The target is a DUF5615 family PIN-like protein from Bacteroidota.

Target sequence: MKILFDQNISFRLVNRVKDIFPLAHQVREVGIENFSDREIWLYAQKENYIIVTFDSDFYDFSVIWGQPPKIILIKSFNQTSDNIEGLLRKHLKTIHAFSEDEELACLEIIDRASKK

Starting nanobody, numbered sequentially along the chain: QVQLQESGGGLVQAGGSLRLSCAASGSVFRFYNMGWYRQAPGKEREQVAGITSDGVMVYADSVKGRFTISRDNDTVYLQMNSLKPEDTAVYYCAASHRDNARFFRDMEYWGQGTQVTVSS

Folding the sequences together gives this model.
């Protein structure tokens, strides 16, 4: 699967997850860092990327226009590369199943302080 | 061995809201992926939303932004807002152990279903 990380996700994270996402890129690596969020969404659609983002605007675009692209939204107050890498590795099986599903459009990961 | 029972269905006007509940019995609910599915008359059953044992949530195109899945120990909820006549269906809760393949394609346990009817 091809993963496109938005520009708020560091290159350090992108490099560290290449073992699980070998086709992953960040928006600056593909030269679209000056694109609007809508233009990034259209680029991901054209190039068959799944967008990984902290920004709910991509989720809102998915609501309006549907997939492709699929959206992975991460909601966390701890956006360090170590924490986000941990979340991606923890949920890797679920992300793979999501990427292969024909009907699922959005995946949400909520990183909460308290657990039950 | 896992038993599922839906509740909360009913008749509602377009634009209204309903909250479906699914109570699970049997045991170790926290190791199961749970989902909501629906089937309208004459149509195939379709996936609506899912929640993994680890709390990751997924949504189909048709319901994202309107429906929210959540869970509280042994209960899974589906909050349905901005309901449309096209949402009229029997809604099913389903569960599968997290170690099984295709966690939203081959669900192991199914509830009896609850009718949701959205009038225009």
């Amino acid at each position: 699967m091809k993963i496109l990380f938005d520009q708020n996700i560091s290159f350090r994270l992108v490099n560290r997850v290449k073992d699980i996402f070998p086709l992953a890129h960040q928006v600056r690596e593909v030269g679209i860092e000056n694109f609007s969020d809508r233009e990034i969404w259209l680029y991901a659609q054209k190039e068959n990327y799944i967008i990984v983002t902290f920004d709910s605007d991509f989720y809102d675009f998915s609501v309006i226009w549907g997939q492709p692209p699929k959206i992975i939204l991460i909601k966390s107050f701890n956006q360090t590369s170590d924490n986000i890498e941990g979340l991606l590795r923890k949920h890797l099986k679920t992300i793979h199943a999501f990427s292969e599903d024909e009907e699922l459009a959005c995946l949400e990961i909520i990183d909460r302080a308290s657990k039950k | 061995q896992v038993q599922l029972q839906e509740s909360g269905g009913g008749l509602v006007q377009a634009g209204g809201s309903l909250r479906l509940s699914c109570a699970a019995s049997g045991s170790v609910f926290r190791f199961y992926n749970m989902g909501w599915y629906r089937q309208a008359p004459g149509k195939e059953r379709e996936q609506v939303a899912g929640i993994t044992s680890d709390g990751v949530m997924v949504y189909a195109d048709s319901v994202k932004g309107r429906f929210t899945i959540s869970r509280d120990n042994d209960t899974v909820y589906l909050q349905m807002n901005s309901l449309k006549p096209e949402d009229t269906a029997v809604y099913y809760c389903a569960a599968s152990h997290r170690d099984n393949a295709r966690f939203f394609r081959d669900m192991e346990y199914w509830g009896q279903g609850t009718q949701v009817t959205v009038s225009s």

All structures and changes in binding described here are computational predictions, and none has been confirmed by measurement.

The G55R/V56S variant is predicted to leave the binder far less able to bind the target. In the starting design, which serves as the template for mutation, CDR2 residue G55 grazes target E108, while V56 rests against target H91, T94, L107 and I109. The variant gives no reliable model of the complex. Serine is probably too small and polar for that largely nonpolar patch, although the bulky arginine may also contribute.

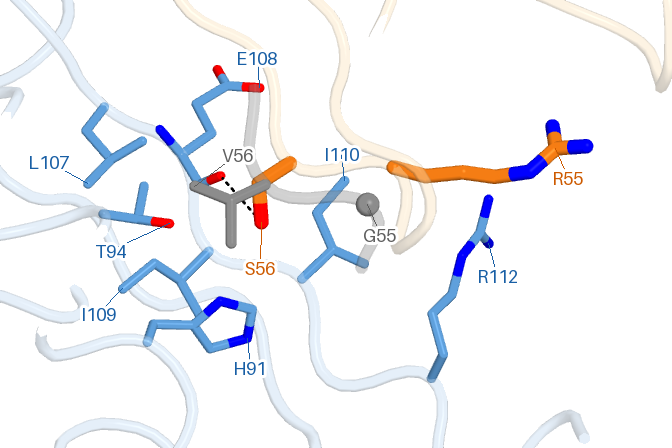
G55R and V56S near target H91, T94, L107, E108 and I109, with old side chains gray, new ones orange and target residues blue. These views use one predicted model apiece and draw its polar contacts as dashes; the description keeps to bonds found in a majority of the models.

The V58T/Y59P mutant looks like a large step backward in predicted binding. In the template's CDR2, V58 lies against target L104 and L107, and Y59 forms backbone hydrogen bonds with A105 and C106 of a target strand. No dependable complex emerges for the mutant. Proline lacks the amide hydrogen used in strand pairing, a likely cause, and threonine brings a hydroxyl to a hydrophobic site.

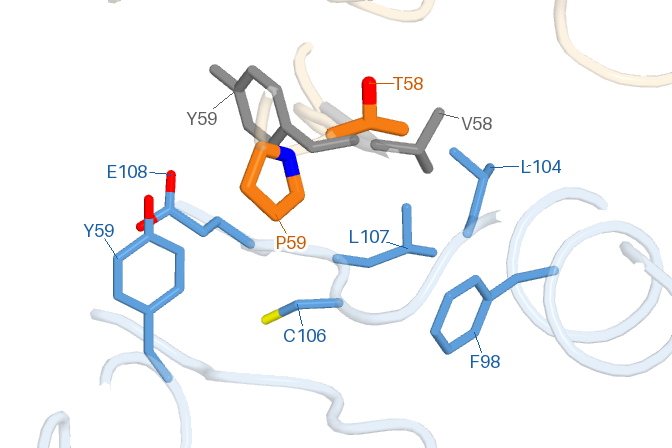
V58T and Y59P beside target L104, C106 and L107.

Binding of the V28D/D54E/M57L variant is predicted to improve. Position 28 in CDR1 makes no lasting contact in either form. In CDR2, E54 touches target K90 and H91 more lightly than aspartate does, while L57 preserves methionine's backbone hydrogen bond to target E108 and its packing against E108 and I110. F103 in CDR3 gains contact with target F98 and L104. This added hydrophobic packing may explain the gain, but no single mutation can be credited. The variant becomes the template.

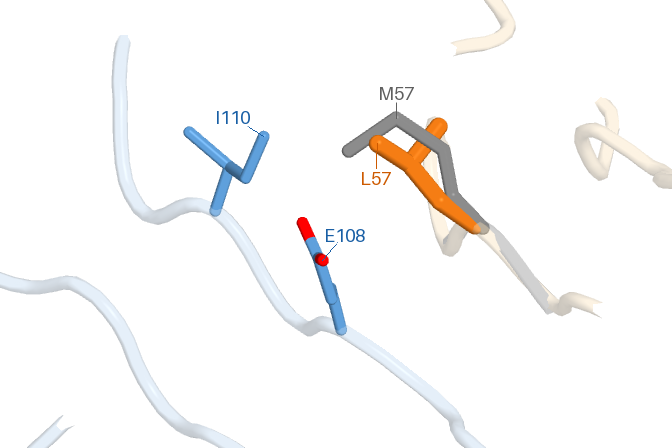
M57L beside target E108 and I110.

Relative to the template, R30D/T52N/G55Q is predicted to bind far worse. Position 30 in CDR1 stays out of contact. In CDR2, N52 brushes target H91 as well as the T94 that threonine grazes, and Q55 forms a backbone hydrogen bond with target I110. Binder E54 settles against target H91, but binder Y59 loses its packing on target E108. These modest shifts do not readily explain so large a loss.

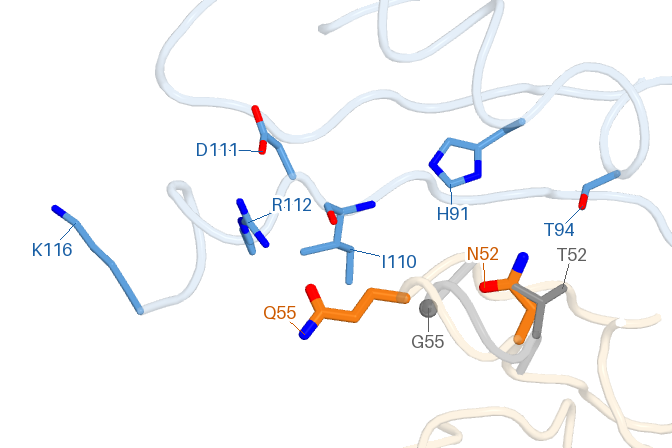
T52N and G55Q near target H91, T94 and I110.

For mutant S53A/L57H, predicted binding is diminished. Neither serine nor alanine at CDR2 position 53 has a steady contact. H57 keeps the backbone hydrogen bond to target E108 and still touches I110, but no longer packs against E108. The flat, polar ring may cover the strand less well than leucine does, so the template is retained.

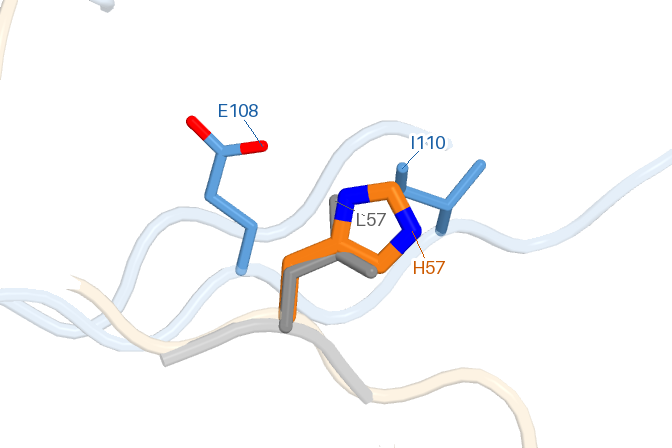
L57H beside target E108 and I110.

The T52S/L57Y/R105H variant is expected to be much less able to bind. In the template, T52 grazes target T94, L57 lies across target E108 and I110, and R105 in CDR3 forms a salt bridge with target D101. The variant cannot be placed with confidence. Histidine, mostly uncharged at neutral pH, is a poor substitute in a salt bridge, and tyrosine may be too large for leucine's place.

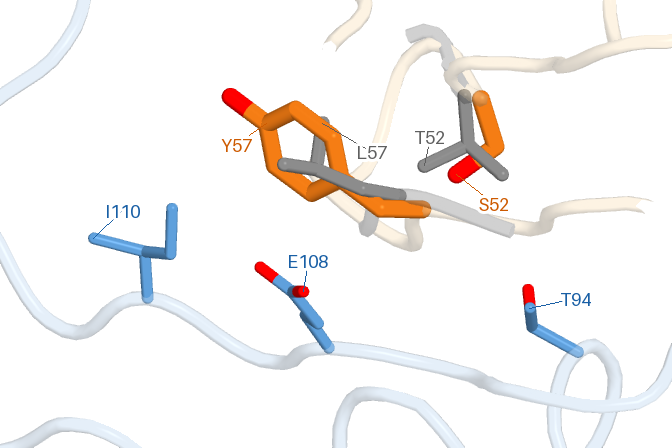
T52S and L57Y near target T94, E108 and I110, with the variant laid onto the template's pose.

The L57Q/Y59D mutant appears, by prediction, to be a major setback. Both original residues pair with the target strand through their backbones and pack against target E108. The mutant has no trustworthy docked structure. Plausibly, glutamine gives up hydrophobic contact with target I110, while aspartate brings a negative charge close to E108.

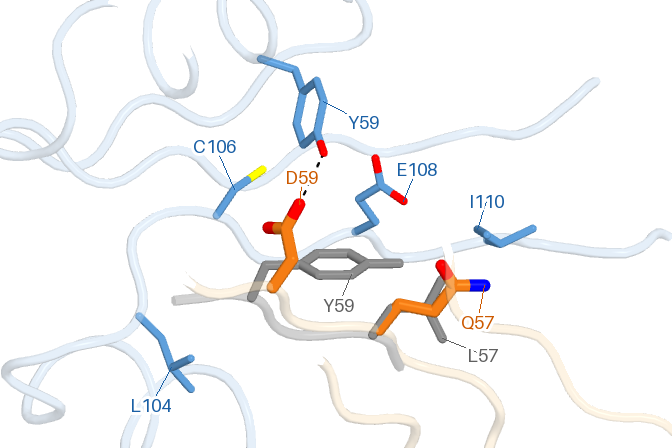
L57Q and Y59D near target C106, E108 and I110.

In the V58W/Y59F variant, predicted binding is severely impaired, and the binder's position is uncertain. Tryptophan is much larger than the valine that fits against target L104 and L107, so crowding is a reasonable inference. Phenylalanine removes only the hydroxyl from the tyrosine beside target E108, but even this small change cannot be assumed harmless.

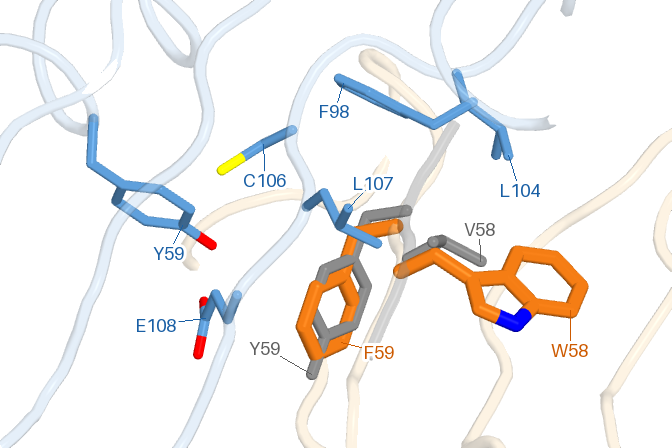
V58W and Y59F near target L104, L107 and E108.

Compared with the template, S53A/E54G is computed to bind much more weakly, with no well-defined complex. S53 has no steady contact and E54 only skims target K90 and H91, so lost contacts explain little. Glycine may loosen the CDR2 turn, and it removes an acidic group near the target lysine. S53A, now present in another weakened variant, may also carry a cost.

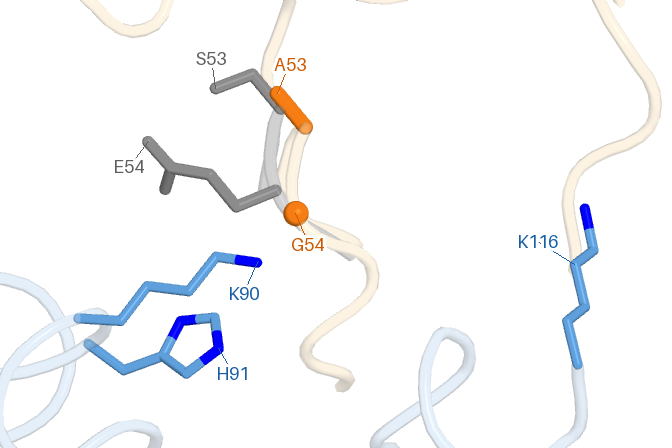
S53A and E54G near target K90 and H91.

Mutant R30H/Y59R shows reduced binding in the prediction. Position 30 again makes no steady contact. R59 keeps the backbone bonds to target A105 and C106, forms a salt bridge with target E108, and packs against and hydrogen-bonds to the target's own Y59. However, binder framework residue K64 loses its packing on target S62 and C106. An attractive new charge pair evidently need not improve the interface as a whole.

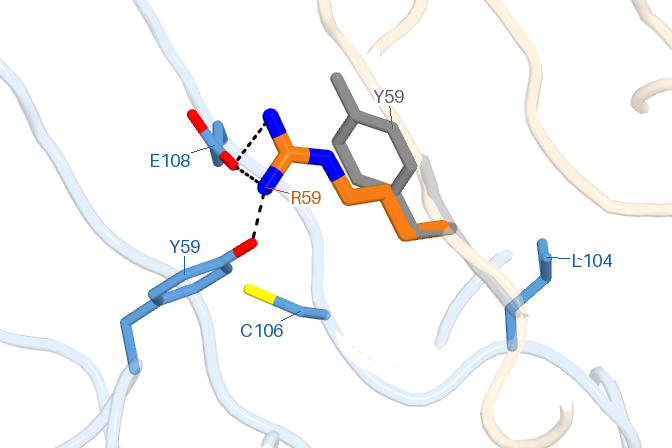
Y59R near target Y59, C106 and E108.

The L57Y/Y59L/F103L variant is predicted to leave the binder with far less affinity. Besides altering both strand-pairing residues, it shrinks the CDR3 ring that lies against target T94, A97, F98 and L104. No credible complex results. Leucine probably fills that broad patch less well than phenylalanine, although the effects of the mutations cannot be separated.

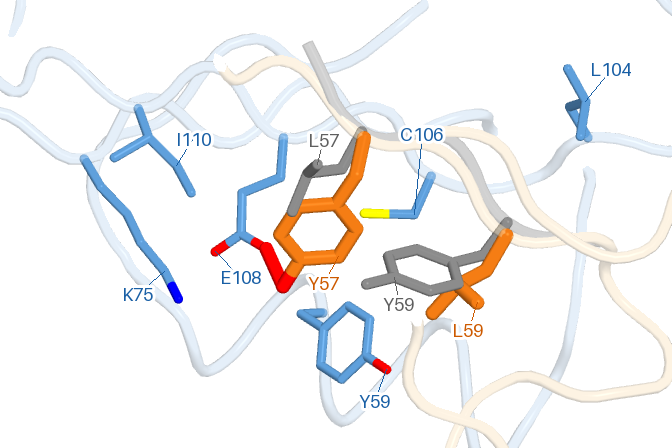
L57Y and Y59L near target C106, E108 and I110.

The G55Q/R105D mutant looks like a step backward in the calculations. Q55 only brushes target E108 and I110, adding little to glycine's faint contact with E108. Reversing the charge at binder position 105 removes the salt bridge to target D101, and binder Y59 loses its packing on target E108. Binder R102 gains a salt bridge to target E100, which apparently does not compensate.

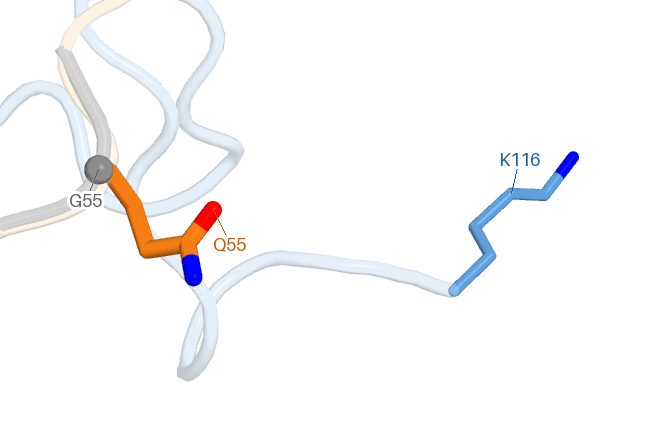
G55Q with target K116.

Predicted binding of the S53G/L57V/Y59L variant is greatly impaired, and no reliable bound arrangement is found. S53 has no steady contact to lose, although glycine could make the loop more flexible. The other mutations reduce the side chains that cover target E108 and I110. Hydrophobic character alone seems insufficient along this strand, where shape and reach probably matter too.

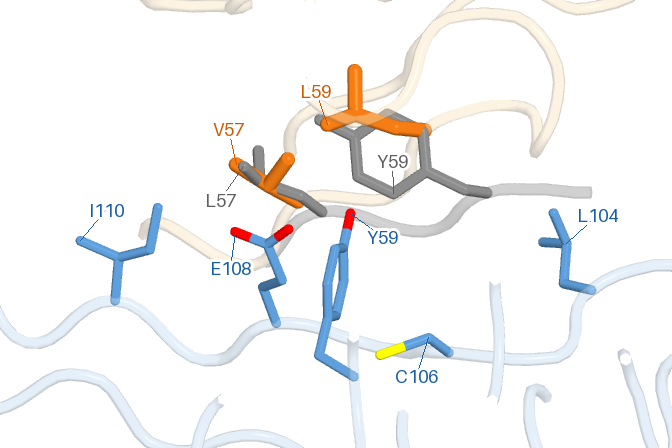
L57V and Y59L near target C106, E108 and I110.

Against the template, V58A/R102P is predicted to bind better. A58 keeps contact with target L104 but gives up L107, and position 102 in CDR3 has no steady contact before or after. Binder F103 now reaches target L107 and D101, and binder F104 packs against target L104. The smaller alanine may make room for F103, while proline may stiffen CDR3. Both mutations are carried into the new template.

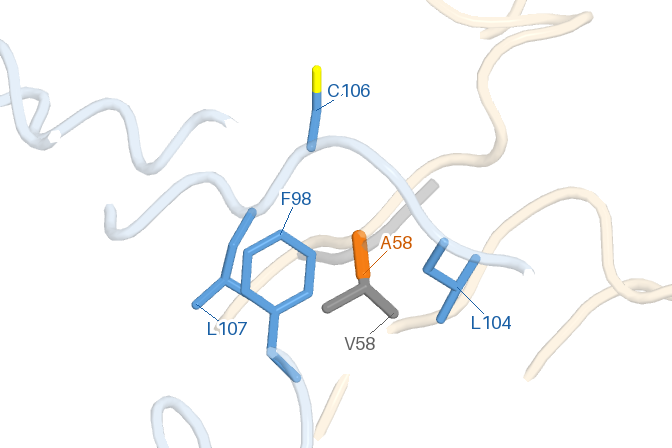
V58A near target F98, L104 and L107.

For mutant A101P/F104G, predicted binding is enhanced. Binder position 101 remains out of contact, and G104 exchanges phenylalanine's packing on target L104 for a light touch on target D101. Binder P102 now rests against target A97 and binder K64 hydrogen-bonds to the backbone of target S62, while F103 leaves target D101. Since the gain comes despite the loss of an aromatic contact, a more favorable CDR3 conformation is a plausible explanation. This variant becomes the template.

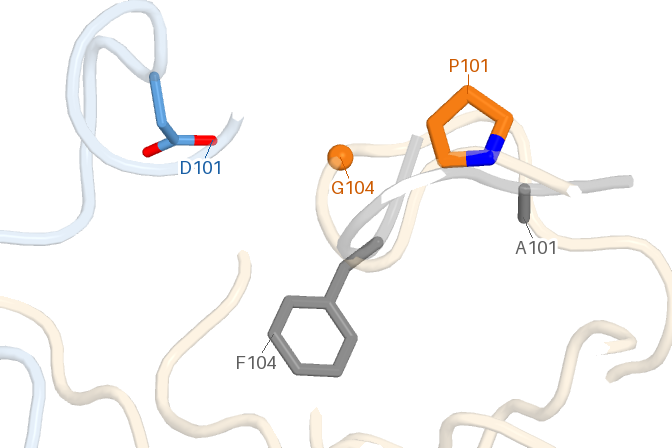
A101P and F104G near target D101, with the previous binder laid onto the new pose.

The E54L/P102H variant is expected to be far less able to bind the target. In the current template, E54 hydrogen-bonds to target H91 and P102 sits against target A97. The variant yields no convincing complex. Leucine cannot make that hydrogen bond, and histidine replaces a compact, rigid residue with a larger polar one, so either change could be responsible.

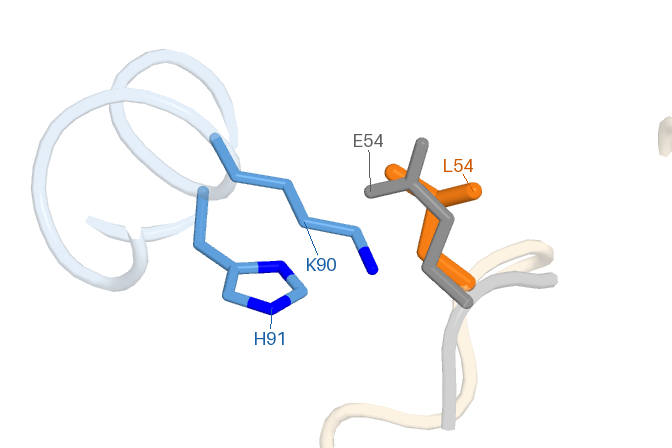
E54L near target K90 and H91.

The E54N/Y59F mutant, as modelled, is a large step backward. N54 touches target H91 but lacks glutamate's hydrogen bond. F59 retains the backbone bonds to target A105 and C106 yet no longer packs against E108. Binder K64 shifts its hydrogen bond from the backbone of target S62 to that of target Y59. Glutamate's reach and charge and tyrosine's hydroxyl may each matter.

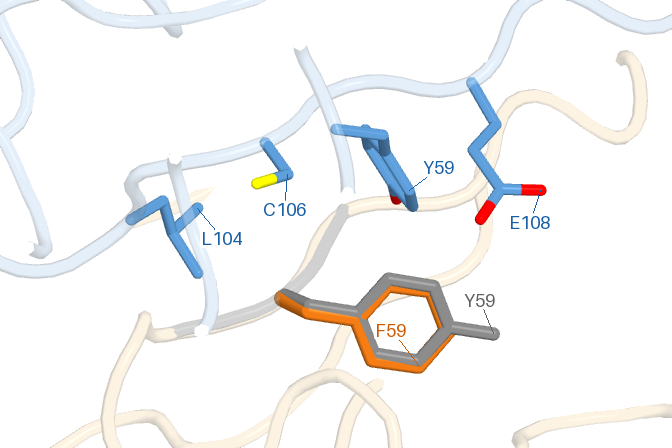
Y59F near target Y59, C106 and E108.

In the A58I/Y59D variant, predicted binding is sharply impaired. I58 contacts target L104, as alanine does. D59 keeps the strand pairing and packs on target C106, but places its charge near target E108, where repulsion is likely. Binder D61 gains contacts with target Q67 and E103, while binder Q47 loses its hydrogen bond to E103, V56 leaves target T94, and K64 leaves target Y59. The disturbance thus extends well beyond the mutated pair.

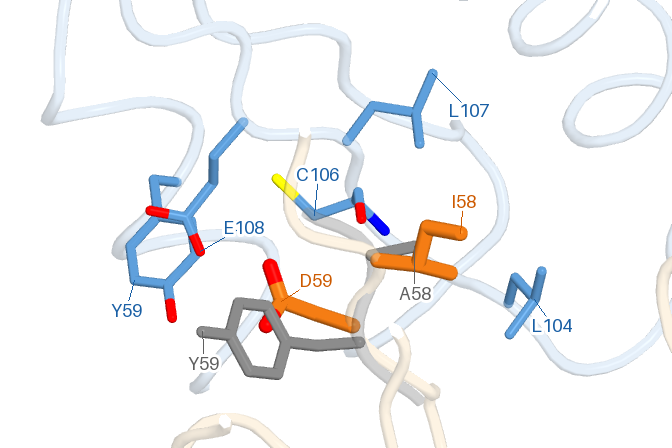
A58I and Y59D near target L104, C106 and E108.

Relative to the template, L57V/R98D/N100D is predicted to bind worse. V57 keeps the backbone bond to target E108 and packs against that residue, but loses leucine's contact with I110. In CDR3, D98 preserves a backbone-mediated hydrogen bond with target K93, and D100 grazes K93 just as asparagine does, so neither acid gains a salt bridge. New packing of binder A58 on target L107 and P102 on target T94 apparently fails to offset the shorter side chain or the added negative charge. The template stays unchanged.

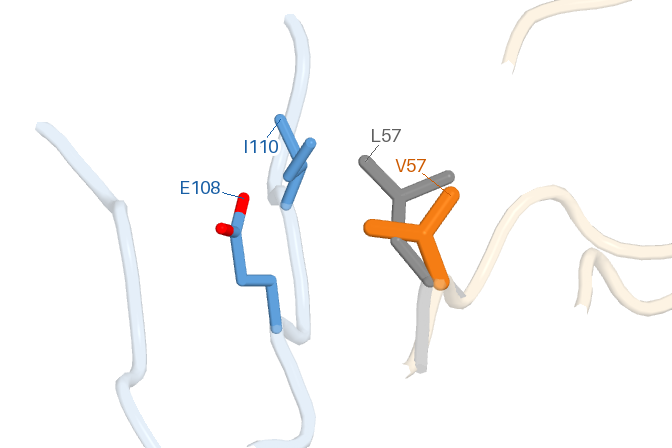
L57V beside target E108 and I110.

The best design overall carries V28D, D54E, M57L, V58A, A101P, R102P and F104G. It is predicted to bind far better than the starting nanobody, and its interface is modelled with confidence.

Final sequence: QVQLQESGGGLVQAGGSLRLSCAASGSDFRFYNMGWYRQAPGKEREQVAGITSEGVLAYADSVKGRFTISRDNDTVYLQMNSLKPEDTAVYYCAASHRDNPPFGRDMEYWGQGTQVTVSS

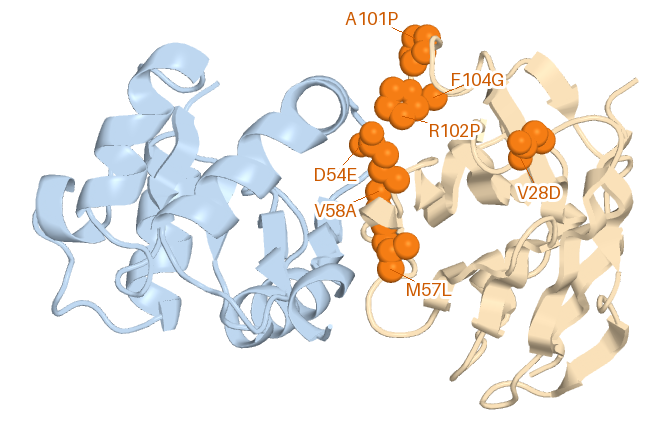
The whole final complex, with the target pale blue, the binder pale orange and side chains that differ from the start shown as orange spheres.

The predictions favor a binder whose CDR2 pairs with the target strand running from A105 to I110, through the backbones of binder residues 57 and 59. Leucine suits position 57, where it reaches target I110, and tyrosine suits position 59, where it lies against target E108. On the neighboring hydrophobic surface, the favored arrangement has valine at 56, a small alanine at 58, and phenylalanine at 103 spanning target T94, A97, F98, L104 and L107. Prolines at 101 and 102 and glycine at 104 accompany this packing, probably by shaping CDR3.

Around this core, the models favor glutamate at binder position 54 for its hydrogen bond to target H91, and arginine at 105 for the acidic target loop containing D101 and E103. Framework residues Q47, D61 and K64 extend the interface to target L104 and the region from S62 to Q67. The predictions disfavor proline or an acid at 59, bulk at 55 or 58, a small polar residue at 56, and polar or aromatic replacements at 57. Because every variant combines mutations, these preferences are inferences from groups of changes, not established effects of single residues.